How can a small protein cover exposed hydrophobic side chains while also satisfying the charges and backbone groups scattered among them? That is the chemical problem at this site on a riboflavin biosynthesis reductase from Halalkalibacterium halodurans, and the binder is a helical miniprotein of 72 residues. Every outcome here comes from evaluating a predicted interface, so neither structures nor binding have been measured.

Target sequence, possibly a single domain of the protein: MLFPYKSAQRKIAMGLISFMPKEKEIKKLQKTIDLYEKETEWELFLWKVEDDYVAVIGVCHLANGDAELHHLGVNPSFRQEGLGKRLIEEVKRRLEGRLLPTKETRAFFDVCQDD

Starting binder: MSESYDEIMEKFFMLLYKIIQGHSNESVFDELYEILEEASNNPELYKQVLEYLKYFLDEEEFAILLRRRRRQ

This is the structural model for those sequences.
């Protein structure tokens, strides 16, 4: 189930983002989470299964109503369950505009669109 | 080396994730220590692992991890 990020989940959110290939450095990860906490255009959600958060999805809202997909981190134990696709679809339902990929998310986003 | 680096870091984050979620036990700390020893062969990897440990673990958890060096 998709929940808005709150600062109480900072460590868990950082841990989930760190599953992405390019988010391995702690200082970069801290900057990323600060962006989601400080800037209203940047919105982060967590996916909860039972008592655990197992995935994270982050977007940047654009002035035209579209949003860019910047982060998608999934606990490796849940990768075979199509959870990334479900997160993308849930975020799309919340948007008035389109969800657009970025360089970092393009390959995964394109796979989800072909379904 | 790059596969080993990525595999080590993924396993490390899974163990760290378990601790953060409150699912830690002696086995989790044993595996974490093994990762730390394996990472010690690569100075940049070791630095990253230590920075994460200092950020995510409290003093008691960090002490528990370090005591394993003396046991082994």
């Amino acid at each position: 189930m998709l929940f808005p990020y709150k600062s109480a989940q900072r460590k868990i959110a950082m841990g989930l983002i760190s599953f992405m290939p390019k988010e391995k450095e702690i200082k970069k990860l801290q900057k990323t989470i600060d962006l989601y906490e400080k800037e209203t255009e940047w919105e982060l959600f967590l996916w909860k299964v039972e008592d655990d958060y197992v995935a994270v999805i982050g977007v940047c809202h654009l002035a035209n109503g579209d949003a860019e997909l910047h982060h998608l981190g999934v606990n490796p134990s849940f990768r075979q369950e199509g959870l990334g696709k479900r997160l993308i679809e849930e975020v799309k339902r919340r948007l008035e505009g389109r969800l657009l990929p970025t360089k970092e998310t393009r390959a995964f986003f394109d796979v989800c669109q072909d379904d | 080396m790059s596969e080993s680096y990525d595999e080590i870091m993924e396993k490390f984050f899974m163990l760290l994730y378990k601790i953060i979620q409150g699912h830690s036990n002696e086995s989790v700390f044993d595996e974490l220590y093994e990762i730390l020893e394996e990472a010690s062969n690569n100075p940049e990897l070791y630095k990253q692992v230590l920075e994460y440990l200092k950020y995510f673990l409290d003093e008691e958890e960090f002490a528990i991890l370090l005591r394993r060096r003396r046991r082994q």

Swaps always refer to the binder, and target residues are marked as such. Each mutant is made from, and compared with, the current lead, meaning the best design so far.

## Mutant 1: M14V and Y17N

Problem. On the binder's first helix, M14 touches target F19, N75 and P76, while Y17 lies against target L16 and Y53 and hydrogen-bonds to the latter's backbone. What do M14V and Y17N do together?

Solution. The pair is predicted to stabilize the complex and is carried forward. V14 still meets target F19 and P76, and N17 settles against target G15 and F19, bonding to the glycine's backbone. Shorter side chains may fit this target helix more closely, though neither swap is tested alone.

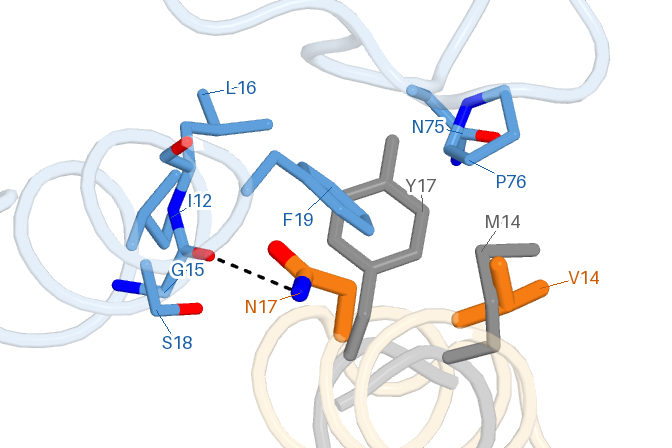
Y17N and M14V, with old side chains in gray and new ones in orange, near target G15, L16, F19 and P76 in blue. Here and below, any dashes link polar atoms that lie close in one sampled model; some don't hold up in repeat predictions, and the text doesn't count them.

## Mutant 2: F13L

Problem. Binder F13 rests on target S18 and F19. How does F13L, which trades the ring for a branched chain, fare?

Solution. Leucine is predicted to stabilize the complex, so it joins the current lead. It keeps those contacts and also reaches target K24, which suggests that an aliphatic group fits here more comfortably than a rigid ring.

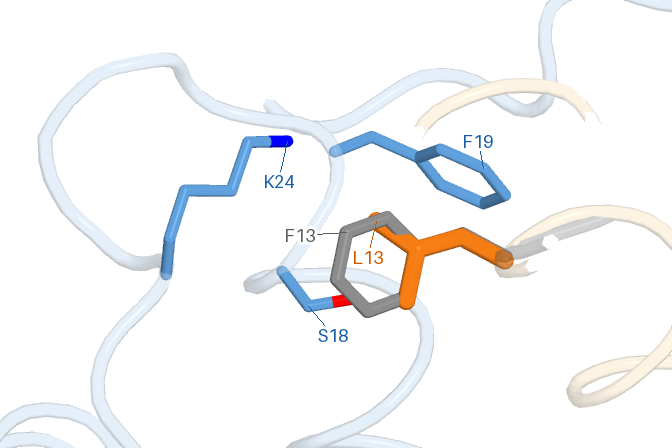
F13L beside target S18, F19 and K24.

## Mutant 3: L13S, V14L and F56Y

Problem. Binder L13 contacts target S18, F19 and K24; V14 contacts target F19 and P76; and F56, on the third helix, contacts target K11, M14 and I26. What follows from L13S, V14L and F56Y?

Solution. Strong destabilization is predicted, and the mutant is dropped. It cannot be placed reliably on the target, so its contacts are unknown. Serine may leave target F19 poorly covered, but either enlarged side chain could also interfere.

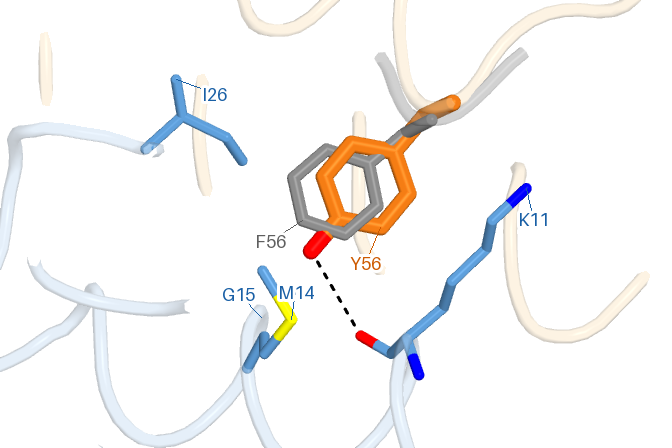
F56Y with target K11, M14, G15 and I26.

## Mutant 4: L13E, N17D and I20Y

Problem. Binder L13 and N17 both touch target F19, N17 bonds to the backbone of target G15, and I20 leans on target K11 and I12. What is the effect of L13E, N17D and I20Y?

Solution. These swaps are predicted to destabilize the complex severely, and none is kept. No dependable binding geometry emerges. Burying carboxylates beside a phenyl ring would plausibly cost much of their hydration, although the bulky tyrosine may share the blame.

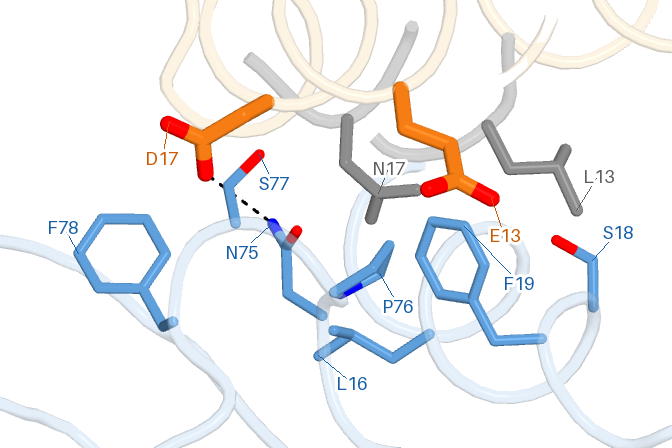
N17D and L13E near target L16, S18, F19 and P76.

## Mutant 5: V14A

Problem. Binder V14 sits against target F19 and P76. What happens when V14A trims it to a methyl group?

Solution. The complex is predicted to be destabilized, and valine stays. Alanine only grazes target F19 and loses target P76, so it is probably too short to span this patch.

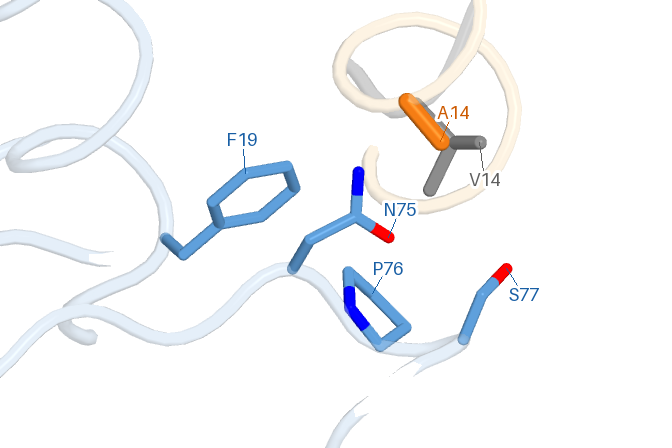
V14A alongside target F19, N75 and P76.

## Mutant 6: Q21N

Problem. Binder Q21 touches target I12 and Y53 and hydrogen-bonds to that tyrosine's backbone. How does the shorter amide of Q21N compare?

Solution. Predicted stability is about the same, and the current lead keeps glutamine. N21 now lies against target D52 but preserves the backbone bond, which may matter more than the exact packing.

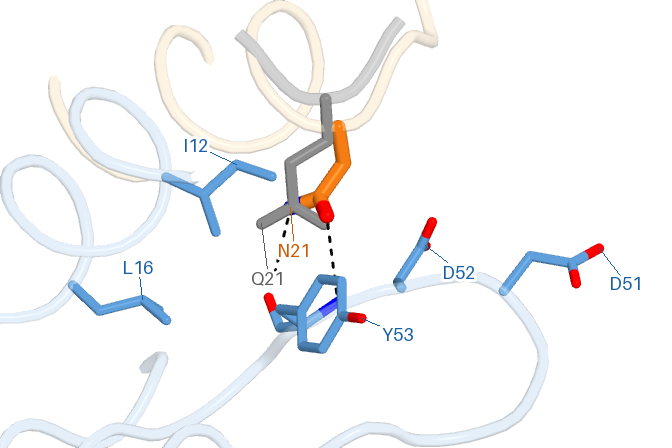
Q21N among target I12, D52 and Y53.

## Mutant 7: L13Y

Problem. Binder L13 nestles against target S18, F19 and K24. What does L13Y do there?

Solution. Tyrosine is predicted to destabilize the complex and is set aside. It touches target F19 and K24 but gives up target S18. Since phenylalanine also trails leucine, an aromatic ring seems a poorer shape for this spot.

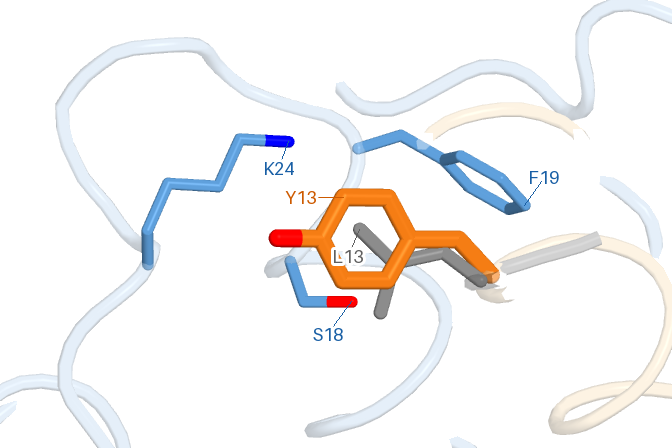
L13Y next to target S18, F19 and K24.

## Mutant 8: Y52F

Problem. Binder Y52, on the third helix, contacts target S18, K24, I26 and L29 and bonds to the lysine's backbone. What comes of removing its hydroxyl with Y52F?

Solution. The swap is predicted to stabilize the complex and enters the current lead. F52 stays against target K24, I26 and L29, without the hydrogen bond or the serine contact. That bond may not have repaid the cost of taking a hydroxyl out of water into largely nonpolar surroundings.

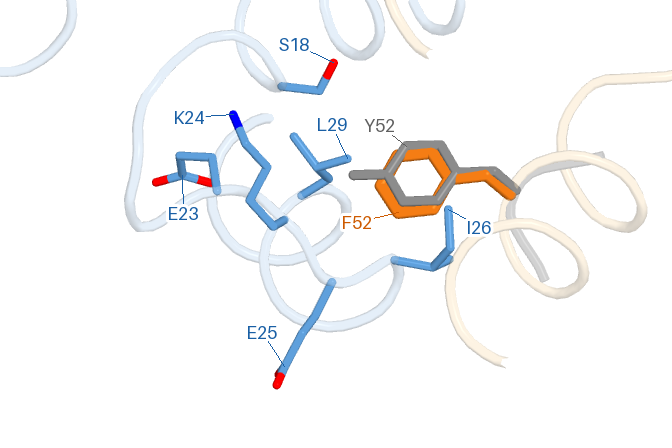
Y52F with target S18, K24, I26 and L29.

## Mutant 9: E10Q, I20L and F56W

Problem. Binder E10 touches target P76 and forms a salt bridge with target R79. I20 meets target K11 and I12, and F56 meets target K11, M14 and I26. How do E10Q, I20L and F56W perform?

Solution. The prediction is a large destabilization, so the current lead stands. Q10 loses the salt bridge, L20 loses target I12, and binder N17 loses a bond it had been making to the backbone of target L16. W56 adds contact with target G15. The losses may add up, or the larger ring may shift the binder.

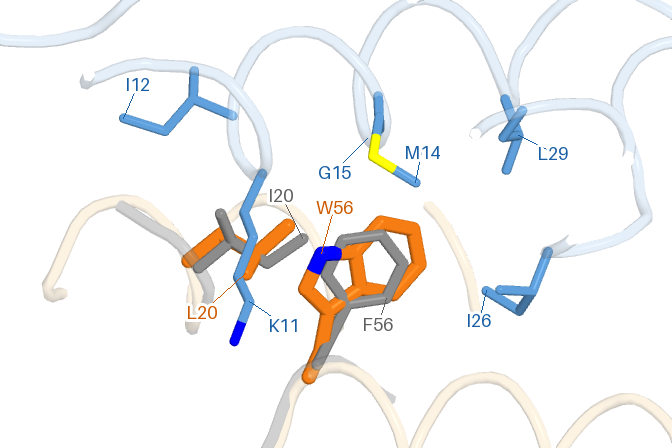
F56W and I20L near target K11, I12, M14, G15 and I26.

## Mutant 10: E10G, Q48P and E51K

Problem. Binder E10 pairs with target R79, Q48 bonds to the backbone of target K24, and E51 brushes target I26. What results from E10G, Q48P and E51K?

Solution. Together they are predicted to destabilize the complex and are discarded. G10 makes a backbone hydrogen bond to target N75 but no salt bridge, P48 has no lasting contact, and K51 remains peripheral. Glycine and proline also tend to weaken helices, which could compound the lost interactions.

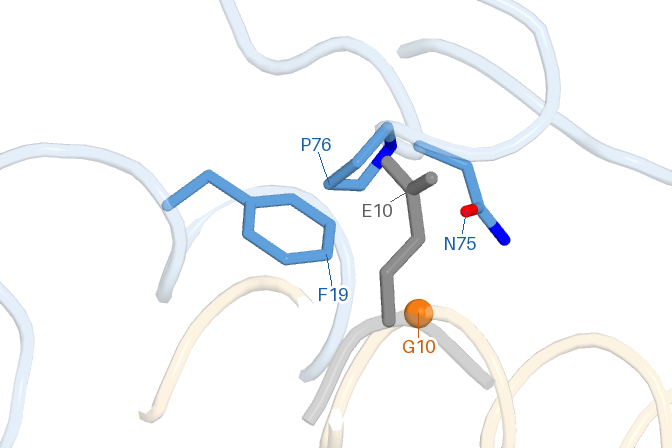
E10G near target F19, N75 and P76, with the old binder superimposed on the new pose.

## Mutant 11: E60D

Problem. Binder E60, on the fourth helix, has no persistent partner on the target. What does E60D change?

Solution. The complex is predicted to be about as stable as before, and the swap is not adopted. Aspartate keeps the charge and likewise finds no partner, which probably explains the indifference.

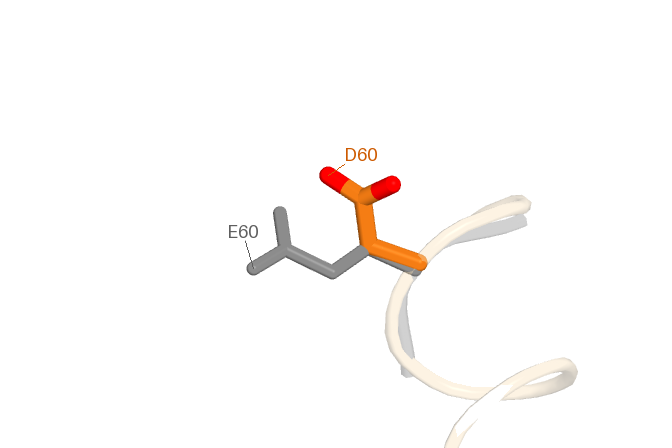
E60D, with no target residue near enough to show.

## Mutant 12: Q21F

Problem. Binder Q21 combines contact with target I12 and Y53 with a bond to the tyrosine's backbone. How does Q21F fare?

Solution. Destabilization is predicted, so glutamine remains. The ring finds target I12, L16 and N75 but cannot make the bond. Elsewhere, binder E10 loses target P76 and R79, and L13 loses target F19, suggesting that the first helix shifts to accommodate the ring.

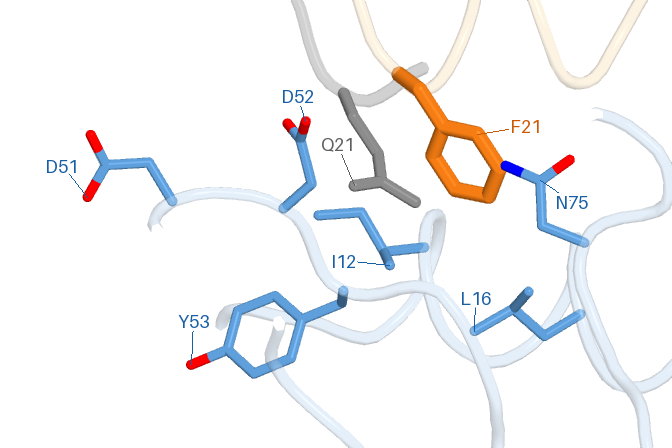
Q21F amid target I12, L16, Y53 and N75.

## Mutant 13: L57M

Problem. Binder L57 occupies a loop and makes no consistent contact with the target. What is expected of L57M?

Solution. It leaves predicted stability essentially unchanged, and leucine is retained. Methionine does not engage the target either. Binder F52 picks up target E25 while H23 stops resting on target D52, apparently with little net effect.

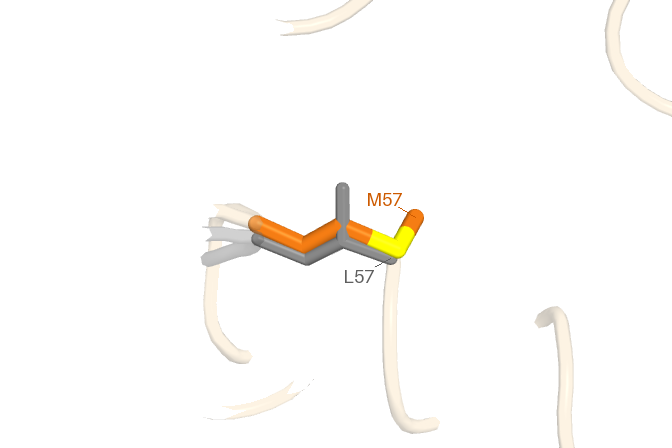
L57M, with no target residue within drawing distance.

## Mutant 14: L13I, Y55D and F56W

Problem. Binder L13 touches target S18, F19 and K24. Y55 and F56 both cover target K11, M14 and I26, and the backbone of Y55 bonds to that lysine. What do L13I, Y55D and F56W do?

Solution. This combination is predicted to destabilize the complex greatly and goes no further. I13 loses target S18, and D55 gains a hydrogen bond to target Q30 but leaves target M14. W56 keeps the old packing and adds hydrogen bonding with target K11. A charge in place of a ring is a plausible cause, though the other swaps cannot be cleared.

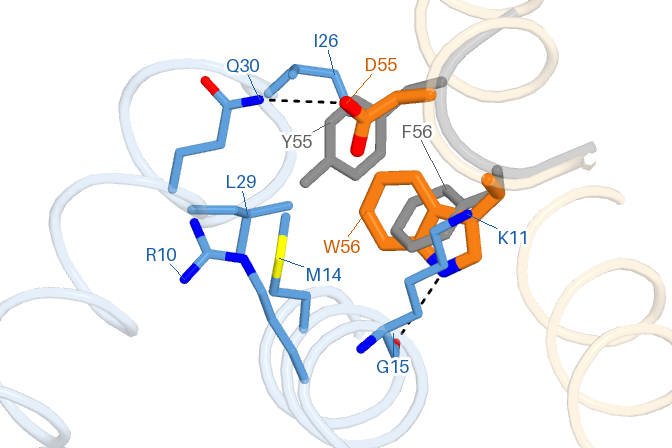
F56W and Y55D facing target K11, M14, I26 and Q30.

## Mutant 15: M9F, H23K and R68A

Problem. Binder M9 skims target K24, loop residue H23 touches and hydrogen-bonds to target D52, and R68 has no regular target contact. What is the outcome of M9F, H23K and R68A?

Solution. The set is predicted to stabilize the complex, and all three pass into the current lead. F9 lies against target K24, while K23 touches target D51 and forms a salt bridge with target D52. A68 stays uninvolved. Fuller packing and a positive charge beside the acidic loop may both help, but their shares are unknown.

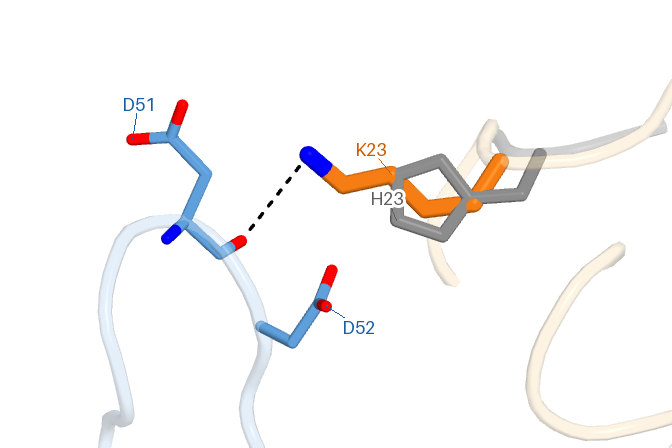
H23K beside target D51 and D52.

## Mutant 16: E51V and Y55H

Problem. Binder E51 just reaches target I26, while Y55 covers target M14, I26 and Q30 and bonds through its backbone to target K11. How do E51V and Y55H affect things?

Solution. They are predicted to destabilize the complex and are left behind. V51 remains marginal. H55 keeps the same packing partners but loses the backbone bond, and binder F56 loses target I26. The smaller, more polar ring may support this patch less well, though valine could contribute.

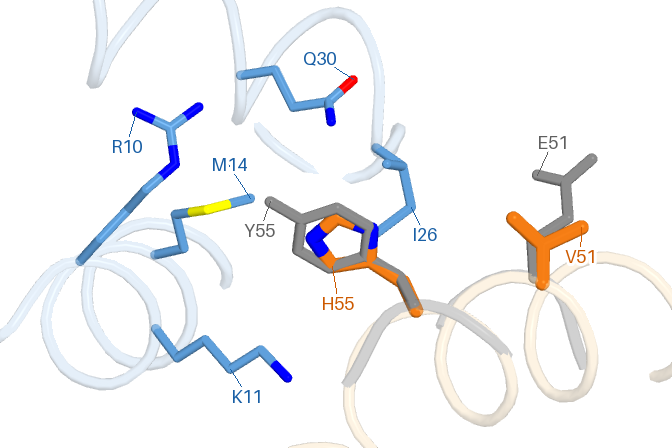
Y55H and E51V near target K11, M14, I26 and Q30.

## Mutant 17: Q21R and F52Q

Problem. Binder Q21 bonds to the backbone of target Y53, and F52 covers target K24, I26 and L29. What happens with Q21R and F52Q?

Solution. A sharp destabilization is predicted, and the current lead holds. R21 trades the backbone bond for a salt bridge with target D52. Q52 bonds to the backbone of target K24, which binder Q48 releases, and retains packing only with target I26. The new polar links apparently cannot replace what is lost.

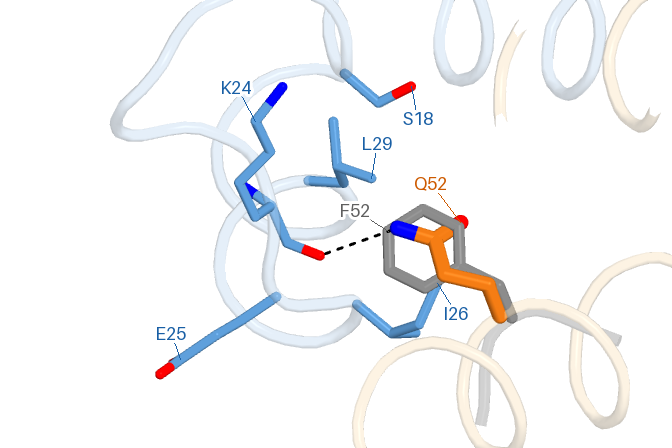
F52Q with target K24, I26 and L29.

## Mutant 18: Q48N

Problem. Binder Q48 hydrogen-bonds to the backbone of target K24. What does shortening it with Q48N do?

Solution. No appreciable change in stability is predicted, and glutamine stays. N48 makes the same bond, so either amide seems adequate, even though binder L13 loses touch with target K24.

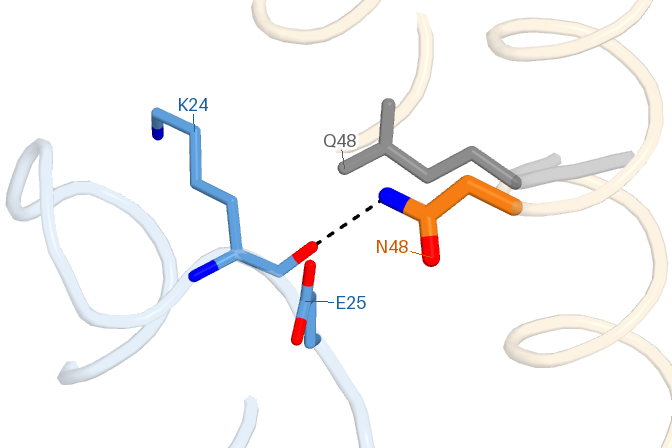
Q48N next to target K24 and E25.

## What the target wants

Mutant 15 is the best design overall. It carries M9F, F13L, M14V, Y17N, H23K, Y52F and R68A, and is predicted to form a far more stable complex than the starting binder, with a confidently modelled interface.

Final binder: MSESYDEIFEKFLVLLNKIIQGKSNESVFDELYEILEEASNNPELYKQVLEFLKYFLDEEEFAILLRARRRQ

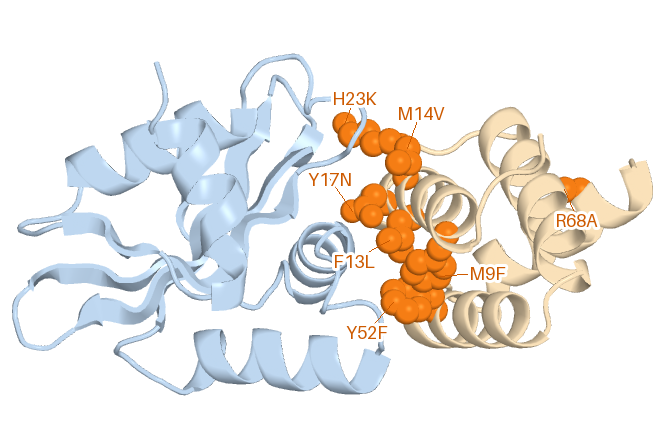
The whole final complex, with the target in pale blue, the binder in pale orange and side chains that differ from the start as orange spheres.

On the binder's first helix, the predictions favor medium-sized aliphatic groups around target F19: leucine over a ring at 13, and valine over alanine at 14. Amides suit the positions that reach the target's backbone, with N17 at target G15 and L16, and glutamine or asparagine at 21 for target Y53. Binder I20 covers target K11 and I12.

On the third helix, the favored design lays aromatic F52, Y55 and F56 across the patch formed by target M14, I26 and L29, although only position 52 is tested alone. Either amide serves at 48. Around the edges, F9 rests on target K24, E10 pairs with target R79 and K23 with target D52, with their individual worth unresolved.

The predictions argue against a ring at 21 and against combinations that put small polar or charged groups at 13, 52 or 55, tryptophan at 56, or glycine and proline in the contacting helices. Conservative swaps away from the interface, at 57 and 60, are expected to achieve little.